# Side-chain edits in a minibinder against an Amycolatopsis DUF3558 protein

The site on this DUF3558 domain-containing protein from Amycolatopsis posed a mixed chemical problem. Its strands and loops placed hydrophobic side chains among acidic and basic ones, so a binder had to cover nonpolar surface while accommodating nearby charges. No binder described here was made or assayed, and all structures and binding effects were computed.

Target sequence: MAGGLGVLAGCGTSPPPPPPEPSVSVPPIPAQLNGNKFIADPCSAITVEQLRSIGIGDGRHEQTRQGQCLIVLGRSVDVTTSWFPPLRESISTLYSGRALGRDVGNHWEELTINGYPAVIVDVEENIPSRRDEGPLACRLVLGVDDNTLVHIKTNTRGKPEAGPWQNDPCGAVKKIAEFVIDNLRS

Starting binder, 69 residues: MFKIPKNSFQRMDVEVNDDGYYVYTFRFPDGMTLEEFKEFAKEYFGLDVDDAKDILIDGNRIEVVLRRR

Predicted complex (target, then binder):
């Protein structure tokens, strides 16, 4: 009867089984980008020249101490790239949180940008009388390496400075994500 | 010693209001008390909330109004 009760220290009950994992497929990151470059310098993720090349006016970088690069046109912040110190997370953590019912945003649209996993997580709808003109703002989360997310937000709000994107912030955010990928390759 | 909330999917947005101030909006899935947020902001975010022009907490959303620097 030497081992009759396995309730002693070191032989305690089996750990409970992990909760059932959601059946969620997260696209892999095809090649690690330089997330550390982005963390060290959030404004390295996008240039004013790149924004101009797609018709977004003469903005300027304004970097905050809180991990954001703001692209400012006068008093308007039209584009941001950001991370949330000290949180270094993979996009699979975002997917897992969503599958567990956590509030990750008001929208969930999975996509890939040049092979990189991304999710549109917030869309600011237009006022009801103008809803058919499209949303006002869009936020995309881009997985760039195994522990770095780049949050990209566009806010065009019908601004002439946003050029062709005045009522298509989600189109703009996708184009900007392409630039972010290109800038973090090196 | 403050610890990051268990559900680490937090969102931070920034805009400039009509008076030219930054308005930061933080969202924590599990919410956060003002005391917890002050510790988080100081230790992990580099933000001294005592320098804020205004702070509003509404459930899982915290707004902080700061001068632009």
């Amino acid at each position: 009867m030497a081992g009759g009760l396995g309730v002693l220290a070191g032989c305690g009950t089996s750990p409970p089984p992990p909760p059932p994992e959601p059946s969620v497929s997260v696209p892999p990151i095809p090649a690690q980008l330089n997330g550390n470059k982005f963390i060290a310098d959030p404004c390295s993720a996008i240039t004013v020249e790149q924004l101009r090349s797609i018709g977004i006016g003469d903005g300027r970088h304004e970097q905050t101490r809180q991990g954001q690069c703001l692209i400012v046109l006068g008093r308007s912040v039209d584009v941001t790239t950001s991370w949330f110190p000290p949180l270094r997370e993979s996009i699979s953590t975002l997917y897992s949180g969503r599958a567990l019912g956590r509030d990750v945003g008001n929208h969930w649209e999975e996509l890939t940008i040049n092979g990189y996993p991304a999710v549109i997580v917030d869309v600011e709808e237009n006022i009801p009388s103008r809803r058919d003109e499209g949303p006002l703002a869009c936020r995309l989360v881009l997985g760039v390496d195994d522990n770095t997310l780049v949050h990209i937000k566009t806010n065009t709000r019908g601004k002439p400075e946003a050029g062709p994107w005045q009522n298509d912030p989600c189109g703009a955010v996708k184009k900007i994500a392409e630039f972010v990928i290109d800038n973090l390759r090196s | 010693m403050f610890k990051i909330p268990k559900n680490s999917f937090q969102r931070m947005d920034v805009e400039v209001n009509d008076d030219g101030y930054y308005v930061y909006t933080f969202r924590f899935p599990d919410g956060m008390t003002l005391e917890e947020f002050k510790e988080f902001a100081k230790e992990y975010f580099g933000l001294d909330v005592d320098d804020a022009k205004d702070i509003l907490i509404d459930g899982n959303r915290i707004e902080v109004v700061l001068r632009r620097r």

## D18R+R68H

Binder Asp18 made a backbone hydrogen bond to target Arg75, while binder Arg68 paired with target Glu62 near Arg60. The variant showed a large loss of predicted affinity and had no reliable pose. Added positive charge near Arg75 or removal of the salt bridge could have been responsible.

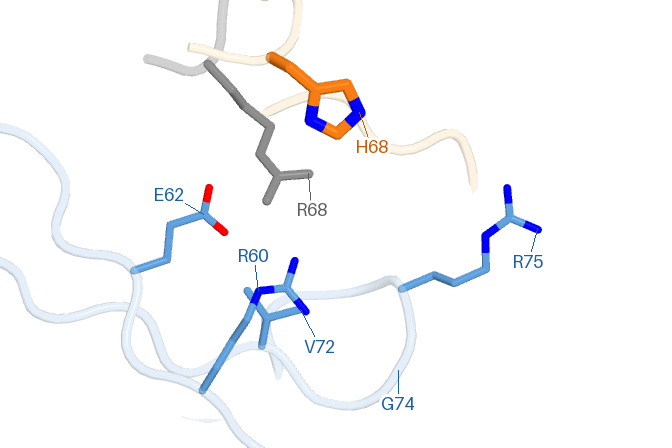
R68H near target Arg60, Glu62 and Arg75, with the old side chain gray, the new one orange and target residues blue. Here and below, any dashes link polar atoms that lie close in one sampled model; the text goes by what most predictions agree on, which may be fewer bonds.

## D18E

This edit lengthened the binder loop residue hydrogen-bonded to target Arg75. Predicted affinity was conserved. Glu18 only grazed Arg75, suggesting that the bond contributed little. The starting design remained the baseline.

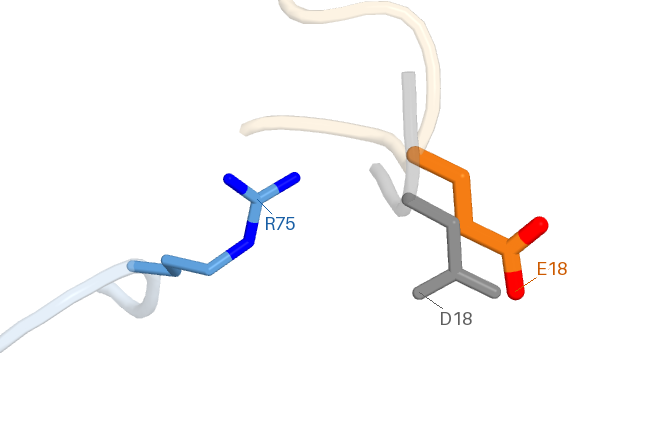
D18E beside target Arg75.

## R11F+M12Y

In the binder's first strand, Arg11 formed salt bridges with target Asp103 and Asp122 but lay against Arg139, and Met12 contacted target Gln66, Gln68 and Phe84. The variant was predicted to bind about as well as the baseline and was not kept. Phe11 met target Val104, Arg139 and His151, and Tyr12 hydrogen-bonded to Gln68 and, through backbone, Arg139. Losing the salt bridges and binder Phe9's packing may have offset these additions.

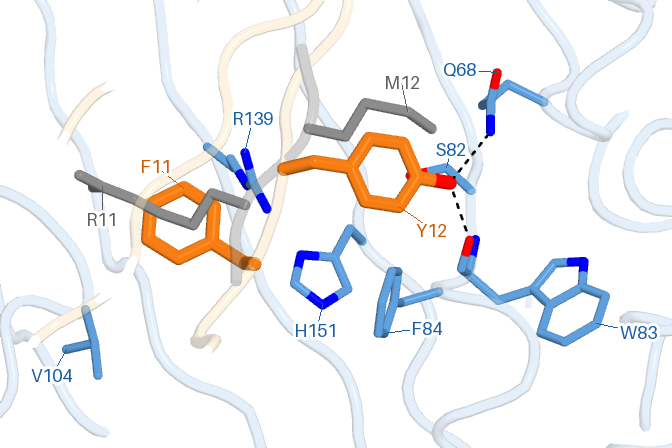
R11F+M12Y with target Gln68, Phe84, Val104, Arg139 and His151.

## M12L+F45R

Binder Met12 lay against target Gln66, Gln68 and Phe84, and helical Phe45 against target Gln66 and Pro85. With both edits, predicted binding dropped, and no dependable pose emerged. A charge may have suited the proline surface poorly, but the two edits could not be separated.

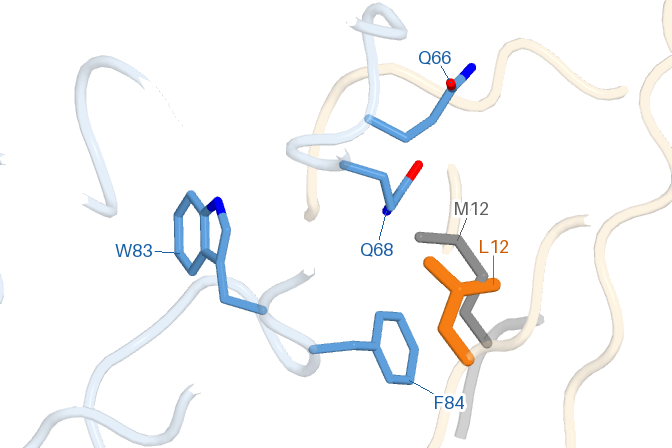
M12L near target Gln66, Gln68 and Phe84.

## G46W

Gly46, in the loop after the binder's helix, scarcely reached target Gln66. Tryptophan left predicted affinity at parity and was not retained. It rested on target Pro85, a contact perhaps too peripheral to help, while binder Tyr22 lost its packing with target Glu62.

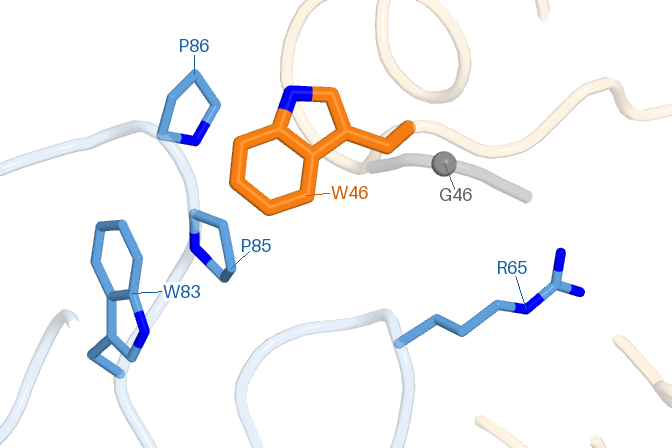
G46W near target Pro85 and Pro86.

## R11W

Binder Arg11 bridged target Asp103 and Asp122 while pressing against the like charge of Arg139. Tryptophan greatly improved predicted affinity, and this variant became the baseline. Trp11 lay against target Arg139 and His151. Elsewhere, binder Val16 gained a backbone hydrogen bond to target Asp78, and binder Asp18 lost its bond to Arg75.

The indole probably replaced repulsion with favorable packing against a cation. Phenylalanine had brought no predicted gain, possibly because its ring was smaller or because M12Y accompanied it.

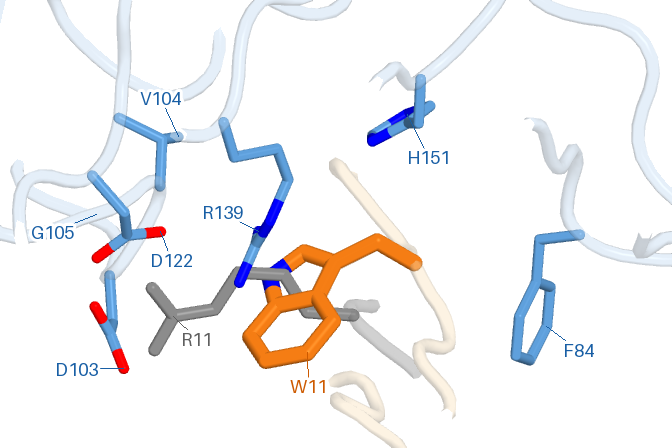
R11W among target Asp103, Asp122, Arg139 and His151.

## N7Y

Binder loop residue Asn7 lightly brushed target Thr93 and Arg102. The variant was predicted to bind worse than the baseline and was discarded. Tyr7 found no stable partner, and distant contacts disappeared, including a salt bridge between binder Glu15 and target Arg157. The local contacts did not explain these losses.

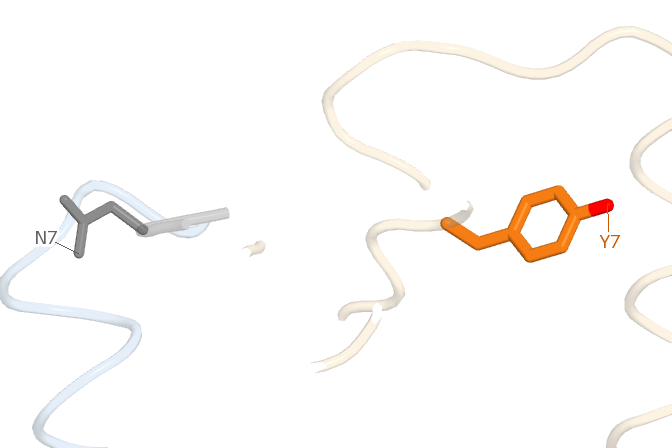
N7Y with the old binder laid onto the new pose, and no target residue close enough to be drawn.

## Y24F

Tyr24, on the binder's second strand, rested against target Arg65 and Gln68. Without its hydroxyl, predicted binding fell. Phe24 contacted target Thr64 and Gln66 instead, and the bonds from binder Glu15 and Val16 to the target were lost. The hydroxyl may have helped position the ring on this polar surface, so tyrosine stayed.

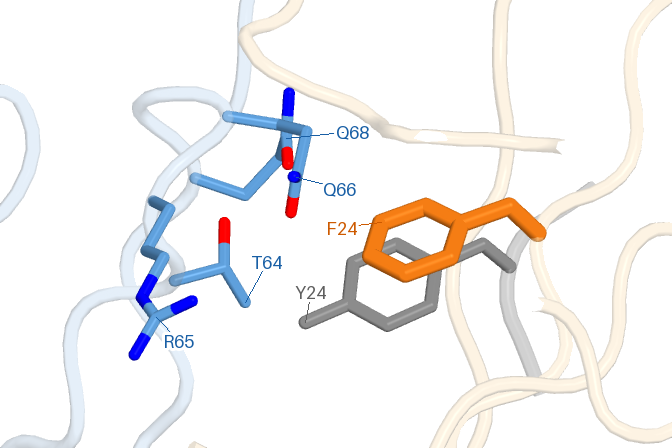
Y24F with target Thr64, Arg65, Gln66 and Gln68.

## D13N+F40Y

Binder Asp13 formed salt bridges with target Arg139 and Lys153, and helical Phe40 contacted target Phe84. The pair caused a large predicted affinity loss and left the pose uncertain. Neutralizing an acid between two cations was a plausible cause, although the added hydroxyl could also have interfered.

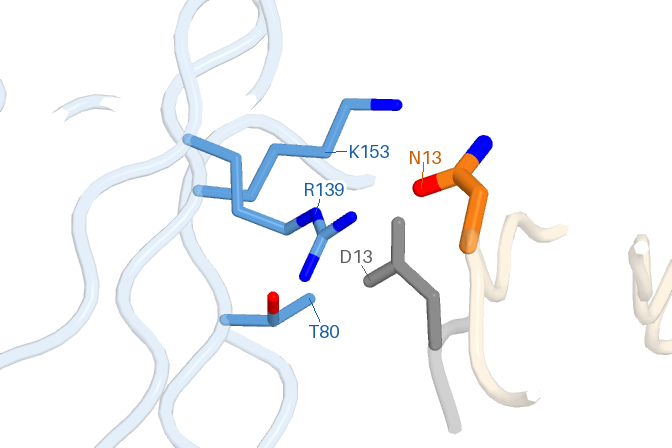
D13N near target Thr80, Arg139 and Lys153.

## Q10K+P29Y

Binder Gln10, in the first strand, lay on target Phe84, whereas loop residue Pro29 had no lasting target contact. Together the edits improved predicted affinity and gave a new baseline. The pose shifted: Lys10 hydrogen-bonded to the backbone of target Asp103 and touched Val104, while Tyr29 covered target Arg102 through Val104. Binder Phe9 moved onto target Phe84, Pro86 and Leu87. Closer engagement of both target loops probably helped, though neither edit was tried alone.

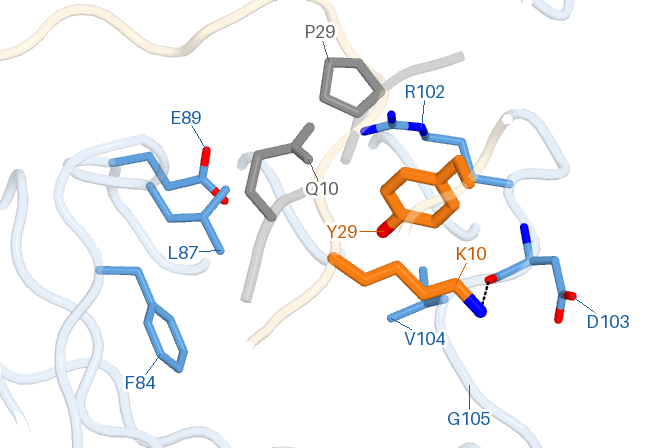
Q10K+P29Y with target Phe84, Arg102, Asp103 and Val104.

## V16I

Val16, in the binder's first strand, made only marginal contact with target Leu70. The variant was predicted to bind better than the baseline and replaced it. Ile16 reached target Val72 and Val77. Its extra carbon probably filled hydrophobic space while preserving the branching that favors strands.

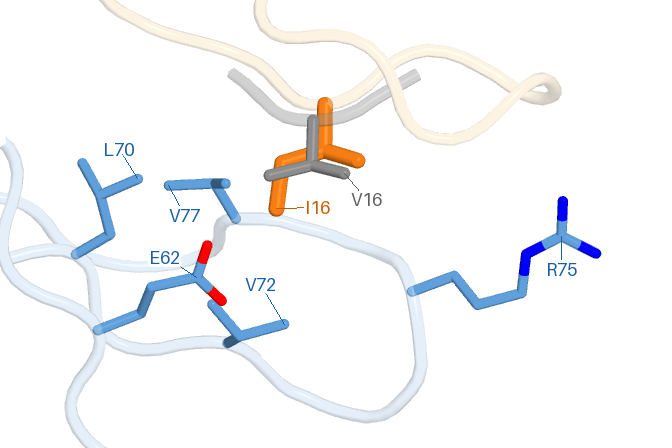
V16I with target Leu70, Val72 and Val77.

## D18E

In this baseline, binder Asp18 again made a backbone hydrogen bond to target Arg75. With glutamate, predicted binding stayed level, and the edit was not kept. The bond persisted, consistent with little dependence on side-chain length.

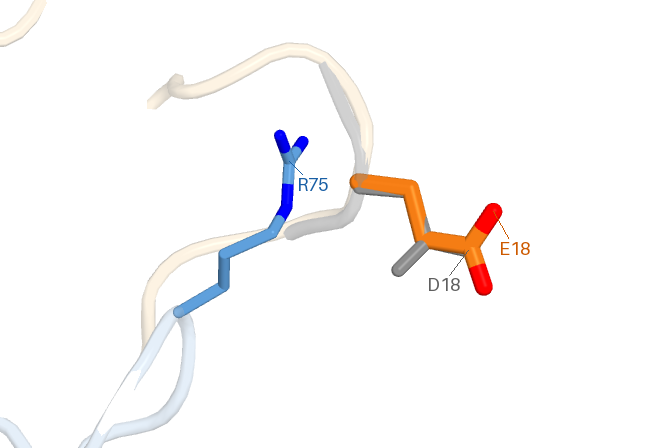
D18E next to target Arg75.

## Y29D

Binder Tyr29 covered target Arg102, Asp103 and Val104. Aspartate gave parity in predicted affinity, so tyrosine remained. Asp29 formed a salt bridge with Arg102, and binder Lys10 exchanged its bond to the Asp103 backbone for a salt bridge with that residue. Charge pairing apparently compensated for the lost ring.

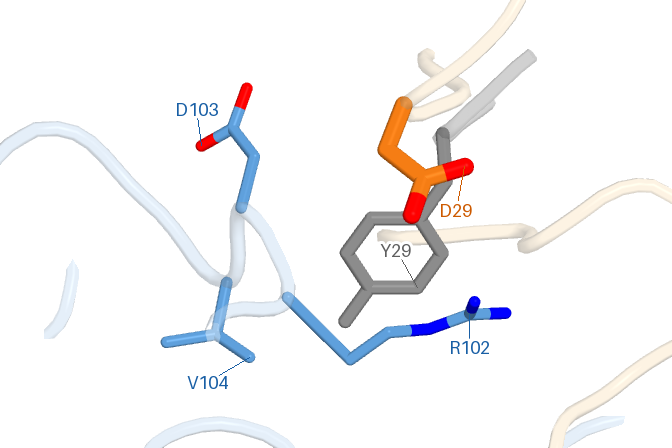
Y29D beside target Arg102, Asp103 and Val104.

## K10V

Binder Lys10 hydrogen-bonded to the backbone of target Asp103 and lay against Val104. Valine severely compromised predicted affinity and was rejected. It only skimmed target His151, and a new salt bridge between binder Arg27 and target Asp103 did not compensate. Valine probably lacked the reach and polar tip that both lysine and glutamine offered.

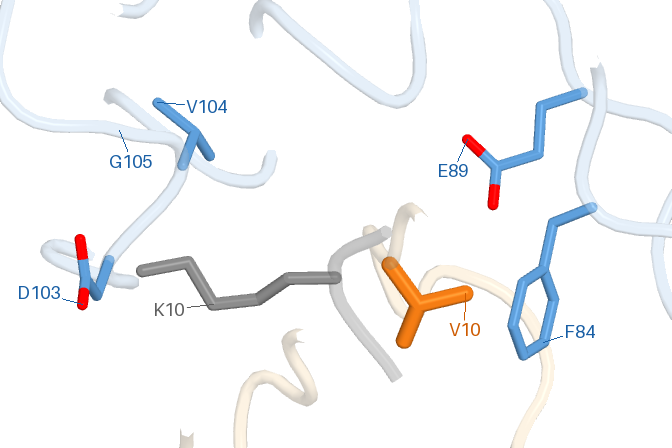
K10V near target Asp103, Val104 and Gly105.

## D18H

This edit replaced the acid of binder Asp18, whose link to target Arg75 was a backbone hydrogen bond. The variant was predicted to bind much like the baseline, which stood. His18 made little contact with Arg75, suggesting that neither the bond nor the negative charge was essential.

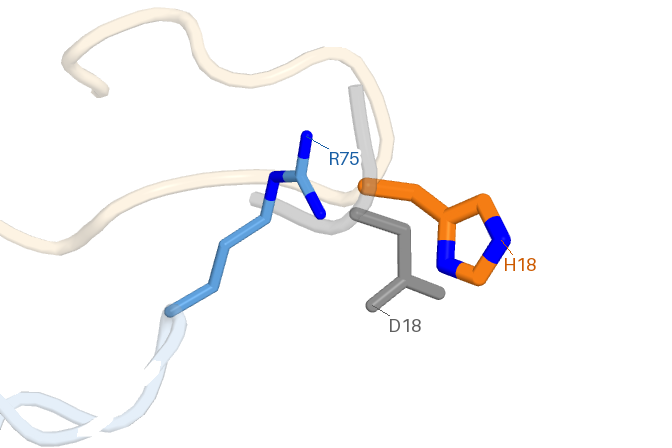
D18H beside target Arg75.

## F45L

Binder Phe45 spanned target Gln66, Phe84, Pro85 and Pro86, with a backbone hydrogen bond to Gln66. With leucine, predicted binding dropped, so phenylalanine was retained. Leu45 made only glancing contact with target Arg65, Gln66 and Pro85. A broad, flat ring probably covered this patch better than a smaller, branched side chain.

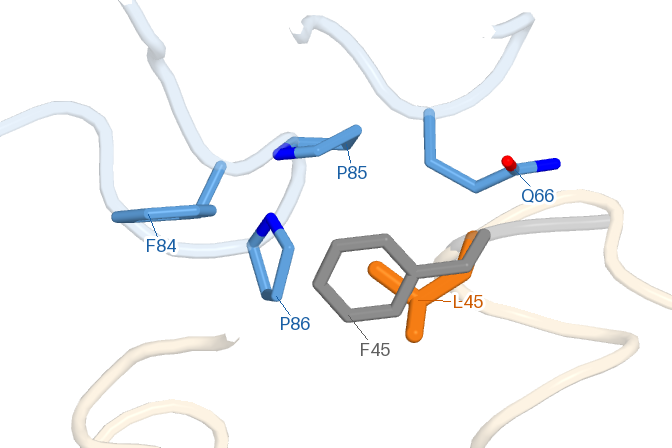
F45L with target Gln66, Phe84, Pro85 and Pro86.

## M12I+G46D

Binder Met12 contacted target Gln68 and Phe84, while binder Gly46 had no persistent partner. Predicted affinity remained at parity, and neither edit was kept. Ile12 retained Phe84 and made a backbone hydrogen bond to target Arg139, whereas Asp46 stayed unengaged. Binder Phe45 lost its hydrogen bond to target Gln66, and binder Leu47 its packing there, so small gains and losses may have cancelled.

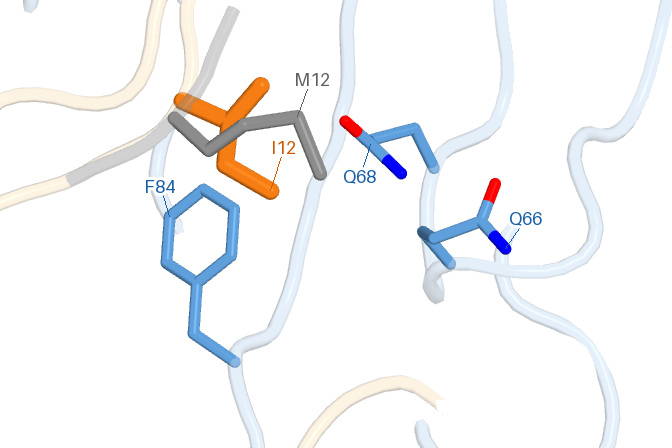
M12I with target Gln66, Gln68 and Phe84.

## The final design and what the predictions favored

The best design carried Q10K+R11W+V16I+P29Y. It was predicted to bind far better than the starting design, and its interface was modelled with confidence.

Final binder: MFKIPKNSFKWMDVEINDDGYYVYTFRFYDGMTLEEFKEFAKEYFGLDVDDAKDILIDGNRIEVVLRRR

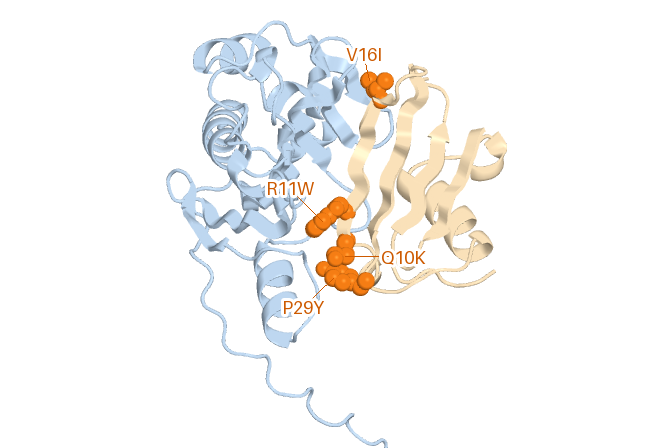
The final complex, with the target pale blue, the binder pale orange and side chains that differ from the start as orange spheres.

The predictions favored an interface centered on the binder's first strand. It needed a long, polar side chain at position 10, with lysine reaching target Asp103, and tryptophan at 11 against target Arg139 and His151. Isoleucine at 16 suited target Val72 and Val77. Binder Asp13 appeared worth preserving opposite target Arg139 and Lys153, although it was changed only in a pair.

On the flanks, the predictions favored binder Phe45 over the target's Phe84–Pro86 loop and binder Tyr24 near target Gln66. Binder position 18 accepted glutamate or histidine, and 29 either tyrosine or aspartate. Positions 12 and 46 also tolerated some changes without benefit.

Substitutions to avoid were valine at 10, tyrosine at 7, phenylalanine at 24 and leucine at 45, and arginine at 11 was much less favorable than tryptophan. D18R+R68H, M12L+F45R and D13N+F40Y were disfavored as pairs, with the individual contributions unresolved.